Side-chain replacements in a nanobody directed at holo-[acyl-carrier-protein] synthase

An aspartate in a loop of the target, holo-[acyl-carrier-protein] synthase from Bacillales, lay at the centre of the site, where two of the nanobody's binding loops converged. All structures and binding effects described here were computed, not measured, and may be mistaken.

Target sequence: MIVGIGIDLVEMQRIKEMIEKQPKFLDRILTENEMTVFHSLSKKRQVEFLAGRFAAKEACSKAFGTGIGKEISFQDIEILNDEKGKPILKVDFPYIAHISITHTEHYAAAQVVFEEIR

Starting nanobody sequence: QVQLVESGGGMVQPGGSLRLSCAASGFTFRHFSMSWVRRAPGKGPEWVSTIYTVLNAKSYADSVKGRFTISRDNAKNTLYLQMNSLKPEDTALYYCTAEPAPARYPNGIETVYWGQGTQVTVSS

Co-folded model of the target and the binder:
């Protein structure tokens, strides 16, 4: 049974500007493992990666019915790709997480679905 | 260096209550998913309850739902299990376990820490 759904849309230009003007932004959004992946990417792909992860973490918090804040932070959520390149969402919560991330030239979008473990 | 020390077990009559505690040290408590696991005489381990690191999320085995309440105090590094309406089948050695939340530690670290257990005996 599905217990939560969230979606988020993020402007790529906003993320590019935050990287340039707010370097602390990276440390707040990305986990240590995600930061390792981020630094392995070209500058163009870094913007895409951060935008996608930001959208995914916002979508995750919406699927819980909250926003990012005291109850859940960006550091509580980790998205890394499996060997096939599929994003896998990890959060310490008793549900199965499904996630998809996409982007265009101007936007990144992510959708998160939680279902009961049965 | 990691230590989990359970306490609060004892003998109680059916219908009674007990509160178990697990004092934790040697790790960042709030970043660990905490569980109670019990082992009844002649049986293998049975998961009882887990309290997760986000959103005060909790899960319970069907056999204890509505009777047991898991909680944690991150300021005191202590896990609790309030057990009400105890039955003879709840008789077991109760263990506290700790496992890092996935987002807080790198993949490939397989660590589940166990305490030594506290005995709960429910009999007339």
């Amino acid at each position: 049974m599905i217990v939560g759904i969230g979606i988020d849309l993020v402007e790529m230009q906003r993320i590019k500007e935050m990287i340039e003007k707010q370097p602390k932004f990276l440390d707040r959004i990305l986990t240590e493992n995600e930061m390792t992946v981020f630094h392995s990417l070209s500058k163009k792909r870094q913007v895409e990666f951060l935008a996608g992860r930001f959208a995914a973490k916002e979508a995750c918090s919406k699927a819980f019915g909250t926003g990012i804040g005291k109850e859940i932070s960006f550091q509580d959520i980790e998205i890394l790709n499996d060997e096939k390149g599929k994003p896998i969402l990890k959060v310490d919560f008793p549900y199965i997480a499904h996630i998809s991330i996409t982007h265009t030239e101007h936007y990144a979008a992510a959708q998160v679905v939680f279902e009961e473990i049965r | 260096q990691v230590q989990l020390v359970e306490s609060g077990g004892g003998m109680v009559q059916p219908g009674g209550s007990l509160r178990l505690s697990c004092a934790a040290s040697g790790f960042t408590f709030r970043h660990f998913s905490m569980s109670w696991v019990r082992r009844a005489p002649g049986k293998g381990p049975e998961w009882v309850s887990t309290i997760y690191t986000v959103l005060n999320a909790k899960s319970y085995a069907d056999s204890v739902k509505g009777r047991f309440t898991i909680s944690r105090d991150n300021a005191k590094n202590t896990l609790y299990l309030q057990m009400n309406s105890l039955k003879p089948e709840d008789t077991a050695l109760y263990y506290c376990t700790a496992e890092p939340a996935p987002a807080r530690y790198p993949n490939g670290i397989e660590t589940v820490y166990w305490g030594q257990g506290t005995q709960v005996t429910v009999s007339s």

Residues were numbered sequentially along each chain, not by an antibody scheme. The central aspartate, Asp92, was contacted by the binder's Tyr52 and Thr53 in CDR2 and Ala101 and Pro102 in CDR3. CDR2 also covered the target's nonpolar Phe64, Val91, Phe93 and Pro94, while CDR3 reached its polar helical residues Asn33, Gln75 and Asp76. Each design was made from, and compared with, the current lead, meaning the best design up to that point.

The first design changed the binder's Arg104 to Gln. The arginine, in CDR3, lay against the target's Gln75 and formed a salt bridge with Asp76. Relative to the starting nanobody, the variant was predicted to bind worse. No reliable bound arrangement emerged. Glutamine can form hydrogen bonds but is shorter and neutral, so loss of the charge pair was a plausible cause.

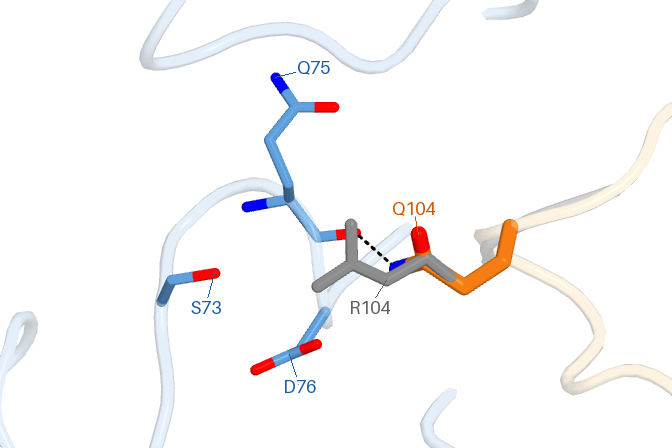
Arg104 to Gln, with the old side chain in gray, the new one in orange, and target Ser73, Gln75 and Asp76 in blue. Dashes in these pictures mark polar contacts in a single prediction; some don't hold up in repeat predictions, and the text doesn't count them.

In CDR2, Thr53 to Ser altered a residue that touched the target's Asp92 and hydrogen-bonded to it through both backbone and side chain. The predictions made this a loss for binding, and the complex could not be modelled with confidence. Serine retains the hydroxyl, which suggested that threonine's methyl group helped to fill the site or orient the hydrogen bonds.

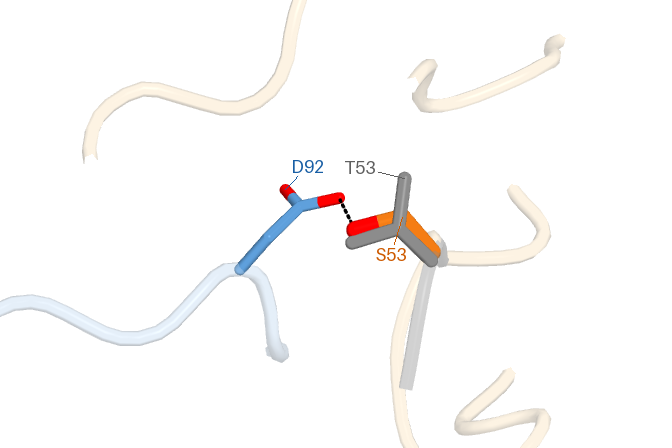
Thr53 to Ser beside target Asp92.

The next design combined Pro106 to Lys with Gly108 to His in CDR3. The proline rested on the target's Asn33, and the glycine had no steady partner. This variant was expected to associate more readily than the current lead, and it became the new lead. Lys106 lay against the target's Glu32, the binder's Tyr105 gained a backbone hydrogen bond to Asn33, and His108 made no steady contact. A positive charge near glutamate and a less constrained backbone may have helped, although neither replacement was tested alone.

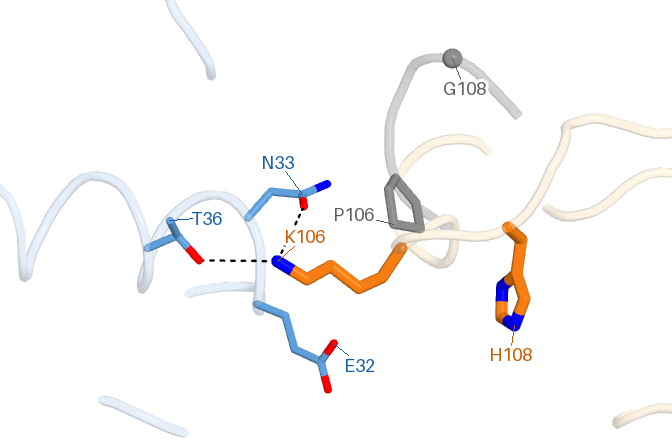
Pro106 to Lys and Gly108 to His, with target Glu32, Asn33 and Thr36.

Lys106 to Thr then put a short, neutral side chain in place of the lysine that touched the target's Glu32. With this replacement, the predicted affinity fell. Threonine still touched Glu32, while the binder's Val54 exchanged contact with the target's Asp76 for contact with Phe64. Lysine's charge or reach therefore seemed to offer something beyond simple packing.

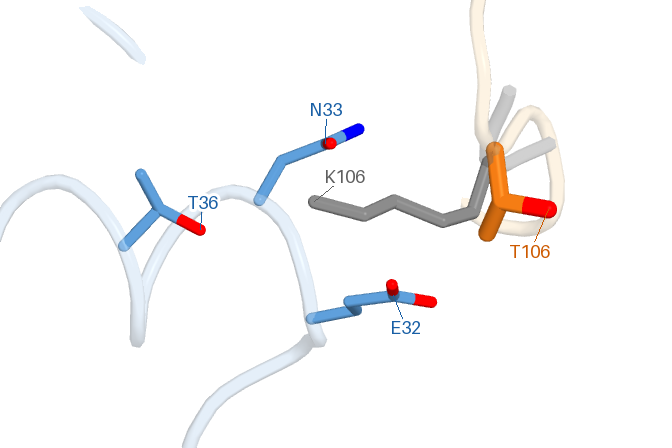
Lys106 to Thr near target Glu32, Asn33 and Thr36.

Tyr52 to Trp enlarged the CDR2 ring that lay across the target's Asp92, Phe93 and Pro94. After this replacement, the nanobody was predicted to bind more loosely. Tryptophan kept the same partners, and the binder's Val54 even gained contacts with Phe64 and Asp92, including a hydrogen bond between backbones with the latter. The contacts did not explain the decline.

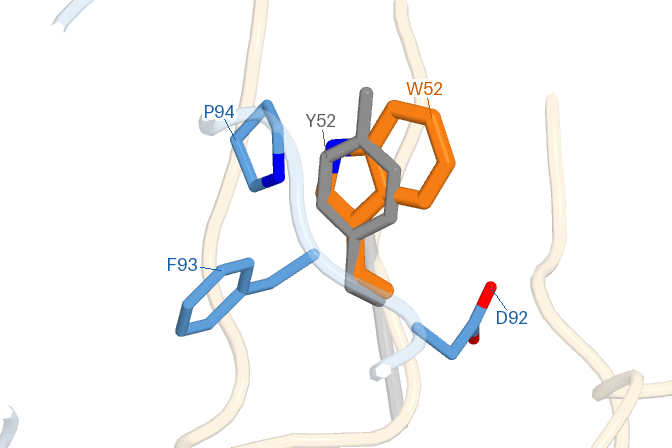
Tyr52 to Trp with target Asp92, Phe93 and Pro94.

Arg104 to Leu placed a nonpolar side chain where the binder met the target's Gln75 and paired with Asp76. When it was applied, the modelled interaction weakened greatly, and the nanobody had no dependable placement. Leucine can neither balance a carboxylate's charge nor hydrogen-bond to it, which probably made it a poor match for this polar patch.

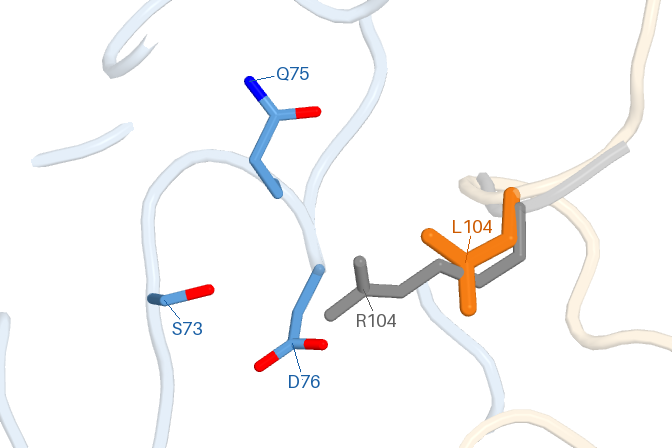
Arg104 to Leu with target Ser73, Gln75 and Asp76.

Another design paired Ser33 to Ala in CDR1 with Lys106 to Pro, a return to the starting residue. The serine only grazed the target's Asp92, and the lysine touched Glu32. Relative to the current lead, the pair was predicted to bind worse. Ala33 still grazed Asp92, and Pro106 returned to the target's Asn33. The binder's Tyr105 lost its hydrogen bond to Asn33 and Pro102 lost contact with Lys90, although contacts with the target's Ile72 and Ser73 appeared. Proline may have undone a useful loop shape, but its effect could not be separated from alanine's.

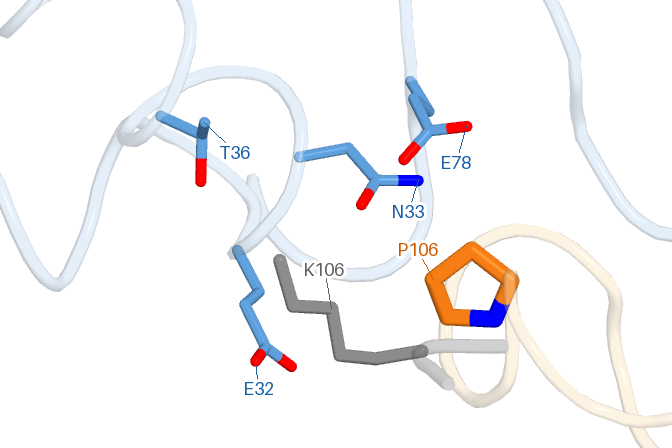
Lys106 to Pro with target Glu32, Asn33, Thr36 and Glu78.

Lys106 to Glu reversed the charge of the binder residue lying against the target's Glu32. By the calculations, this was a large loss for binding, and no well-defined complex resulted. Repulsion between neighbouring carboxylates was a reasonable inference, consistent with the milder penalty for neutral threonine.

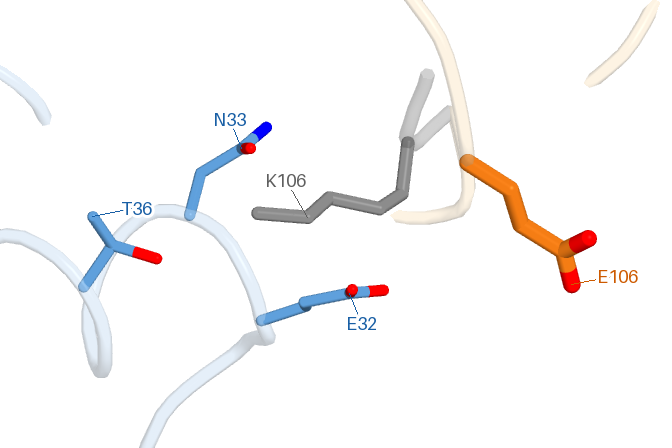
Lys106 to Glu near target Glu32, Asn33 and Thr36.

The binder next received Ser33 to Pro together with Pro102 to Asn. Ser33 lay at the margin of the target's Asp92, while Pro102 sat against both Lys90 and Asp92. The variant was expected to associate far less readily than the current lead, and its position on the target was uncertain. Adding a rigid proline to CDR1 or removing one from CDR3 could each have distorted the loops around Asp92.

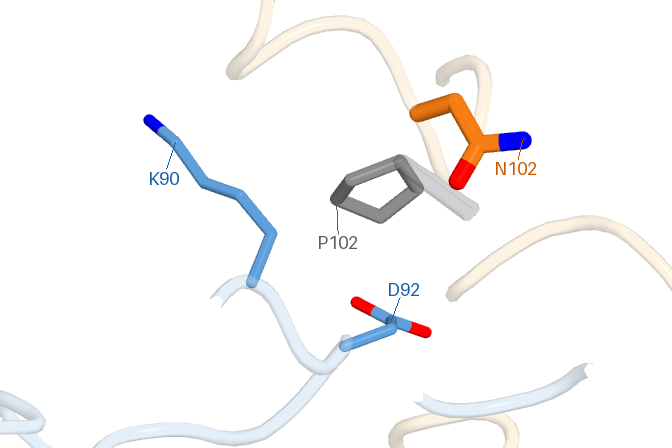
Pro102 to Asn with target Lys90 and Asp92.

Arg104 to Tyr brought an aromatic ring to the CDR3 position that engaged the target's Gln75 and Asp76. With tyrosine there, the computed affinity fell sharply. No trustworthy bound structure was obtained, but bulk and a hydroxyl apparently could not substitute for a flexible, positively charged side chain.

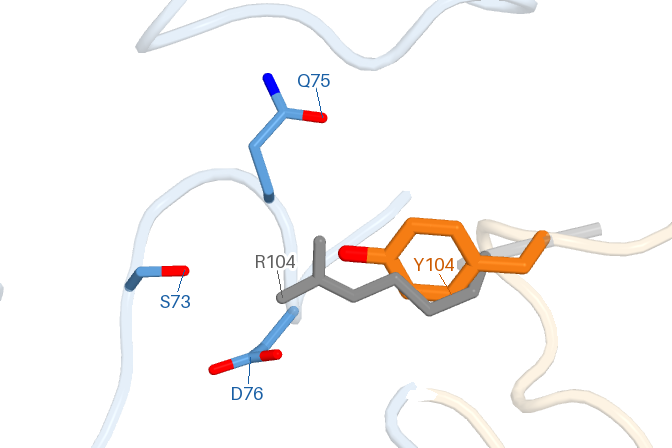
Arg104 to Tyr with target Ser73, Gln75 and Asp76.

Tyr52 to Leu exchanged the binder's ring over the target's Asp92, Phe93 and Pro94 for a branched aliphatic group. Afterwards, the nanobody was predicted to bind much more loosely, and its contacts could not be assigned reliably. Flat aromatic rings often stack well on proline, so shape may have mattered more here than nonpolar character alone.

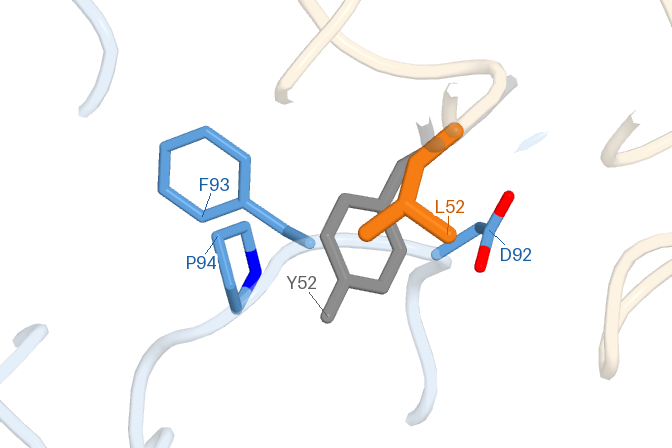
Tyr52 to Leu with target Asp92, Phe93 and Pro94.

Val54 to Ile added a carbon to a CDR2 side chain that, in the current lead, touched the target's Asp76 and Phe93. When it was applied, the modelled interaction strengthened, and the replacement was carried forward. Ile54 contacted the target's Phe64, Ile72, Asp92 and Phe93, and its backbone hydrogen-bonded to that of Asp92. The binder's Ser33 also gained a hydrogen bond to Asp92, Ala57 reached Phe93 and Pro102 reached Val91, while Tyr52 left Phe93 and Leu55 left Phe64. Isoleucine probably filled the hydrophobic patch more completely while preserving valine's branching near the backbone.

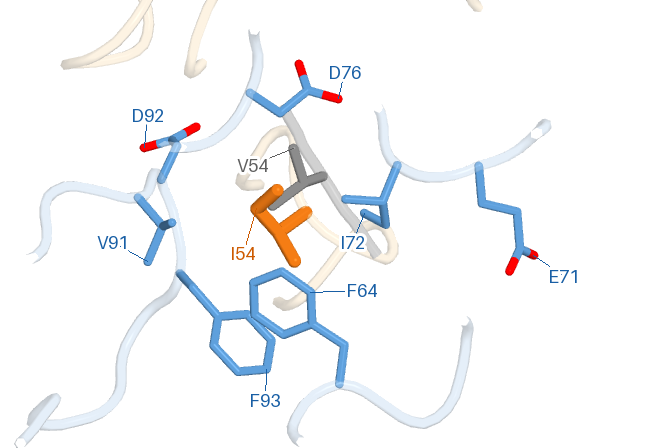
Val54 to Ile among target Phe64, Ile72, Asp76, Asp92 and Phe93.

Tyr52 to Gly removed the binder side chain that now rested on the target's Asp92 and Pro94. Relative to the current lead, this design was predicted to bind far worse, with no convincing bound arrangement. Glycine presumably left that surface uncovered and may also have loosened CDR2.

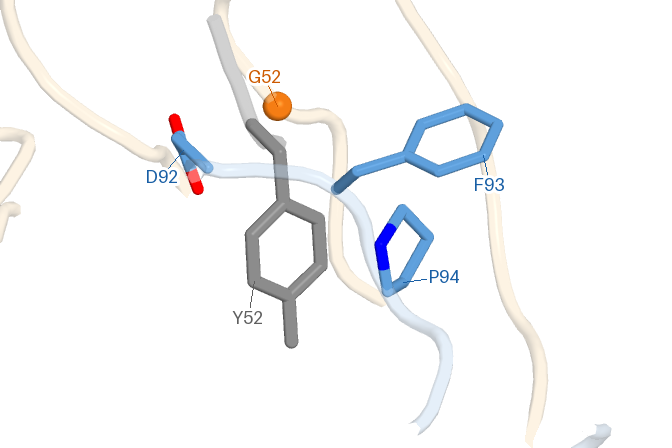
Tyr52 to Gly with target Asp92, Phe93 and Pro94.

Arg104 to His and Tyr105 to Arg were then made together in CDR3. Arg104 engaged the target's Gln75 and Asp76, and Tyr105 had a backbone hydrogen bond to Asn33. On the computed evidence, the combination was a loss for binding. His104 only brushed Gln75 and Asp76, and Arg105 scarcely reached Asn33. The binder's Lys106 lost its packing and salt bridge with Glu32, and Ala103 left Ile77, though CDR2 gained contacts with the target's Phe93 and Glu71. The lost charge pairs offered a likely explanation.

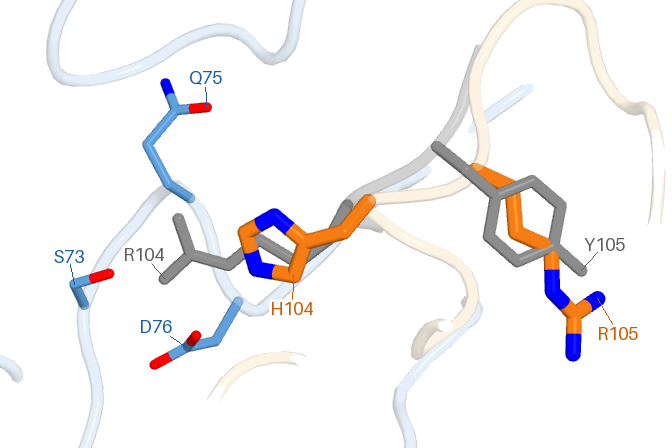
Arg104 to His and Tyr105 to Arg, with target Ser73, Gln75 and Asp76.

Tyr105 to Arg was also made alone, again replacing the binder residue with the backbone hydrogen bond to the target's Asn33. This variant was expected to associate more readily than the current lead and took its place. Arg105 made only glancing contact with Asn33, and the binder's His108 lost a contact with the target's Leu80, so the contacts did not account for the gain. Longer-range attraction to the acidic site was one possibility. The result pointed to His104 as the harmful member of the preceding pair.

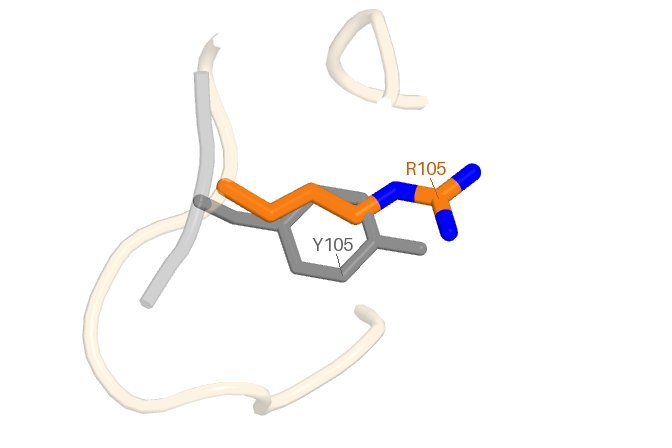
Tyr105 to Arg, with no target residue near enough to be drawn.

Arg104 to His was next combined with Glu110 to Gly. In the current lead, Arg104 hydrogen-bonded to the target's Ser73 as well as engaging Gln75 and Asp76, whereas Glu110, also in CDR3, had no steady target contact. With both replacements, the predicted affinity fell steeply. His104 again only skimmed Gln75 and Asp76, and the binder's Ala103 lost Ile77 and Glu78, while Leu55 gained Ile72. Histidine, short and mostly neutral, probably could not do arginine's work, although the glycine may have contributed.

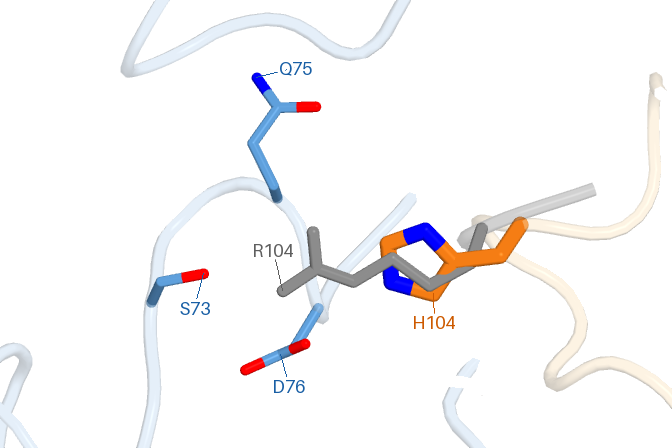
Arg104 to His with target Ser73, Gln75 and Asp76.

Arg104 to Val put a small, branched side chain at the binder position that reached the target's Ser73, Gln75 and Asp76. After this replacement, the nanobody was expected to bind far more loosely. Val104 made no steady contact. The binder's Ser33 lost its hydrogen bond to Asp92, Leu55 left Phe93 and Ala103 left Glu78, although Tyr52 regained Phe93. These scattered losses suggested that arginine helped to seat the wider interface.

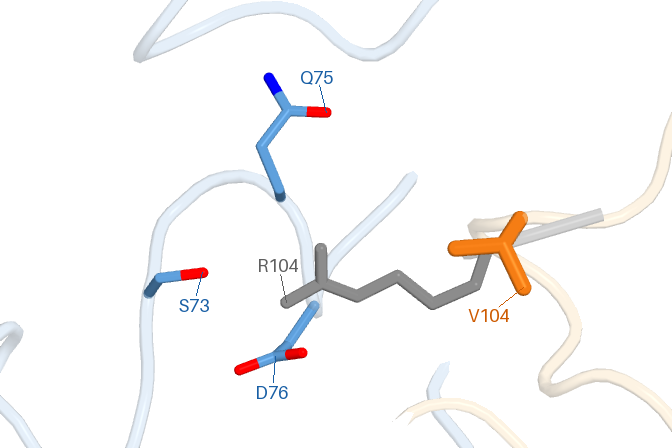
Arg104 to Val with target Ser73, Gln75 and Asp76.

The best design overall carried Val54 to Ile, Tyr105 to Arg, Pro106 to Lys and Gly108 to His. It was predicted to bind far better than the starting nanobody, and its interface was modelled with confidence.

Final nanobody sequence: QVQLVESGGGMVQPGGSLRLSCAASGFTFRHFSMSWVRRAPGKGPEWVSTIYTILNAKSYADSVKGRFTISRDNAKNTLYLQMNSLKPEDTALYYCTAEPAPARRKNHIETVYWGQGTQVTVSS

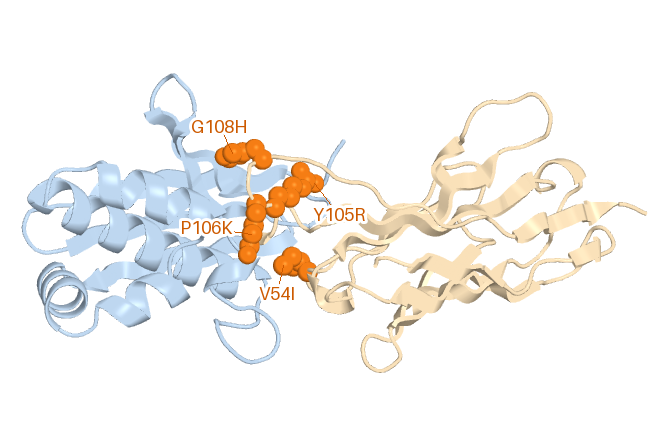
The whole final complex, with the target in pale blue, the binder in pale orange and the side chains that differ from the start as orange spheres.

Taken together, the predictions favored a binder that enclosed the target's Asp92, with hydrogen bonds from Ser33, Thr53 and the Ile54 backbone, and packing from Tyr52, Ala101 and Pro102. In CDR2 they preferred tyrosine at position 52 over the target's Pro94, threonine at 53, and isoleucine at 54 against Phe64, Ile72 and Phe93. In CDR3 they favored arginine at 104, paired with the target's Asp76, over every alternative tried. Positive side chains at binder positions 105 and 106 were also preferred, although neither held a steady contact in the final complex. The choices to avoid, by these predictions, were smaller residues or tryptophan at 52, serine at 53, loss of the long cationic side chain at 104, a negative charge at 106, and proline at 33 combined with asparagine at 102.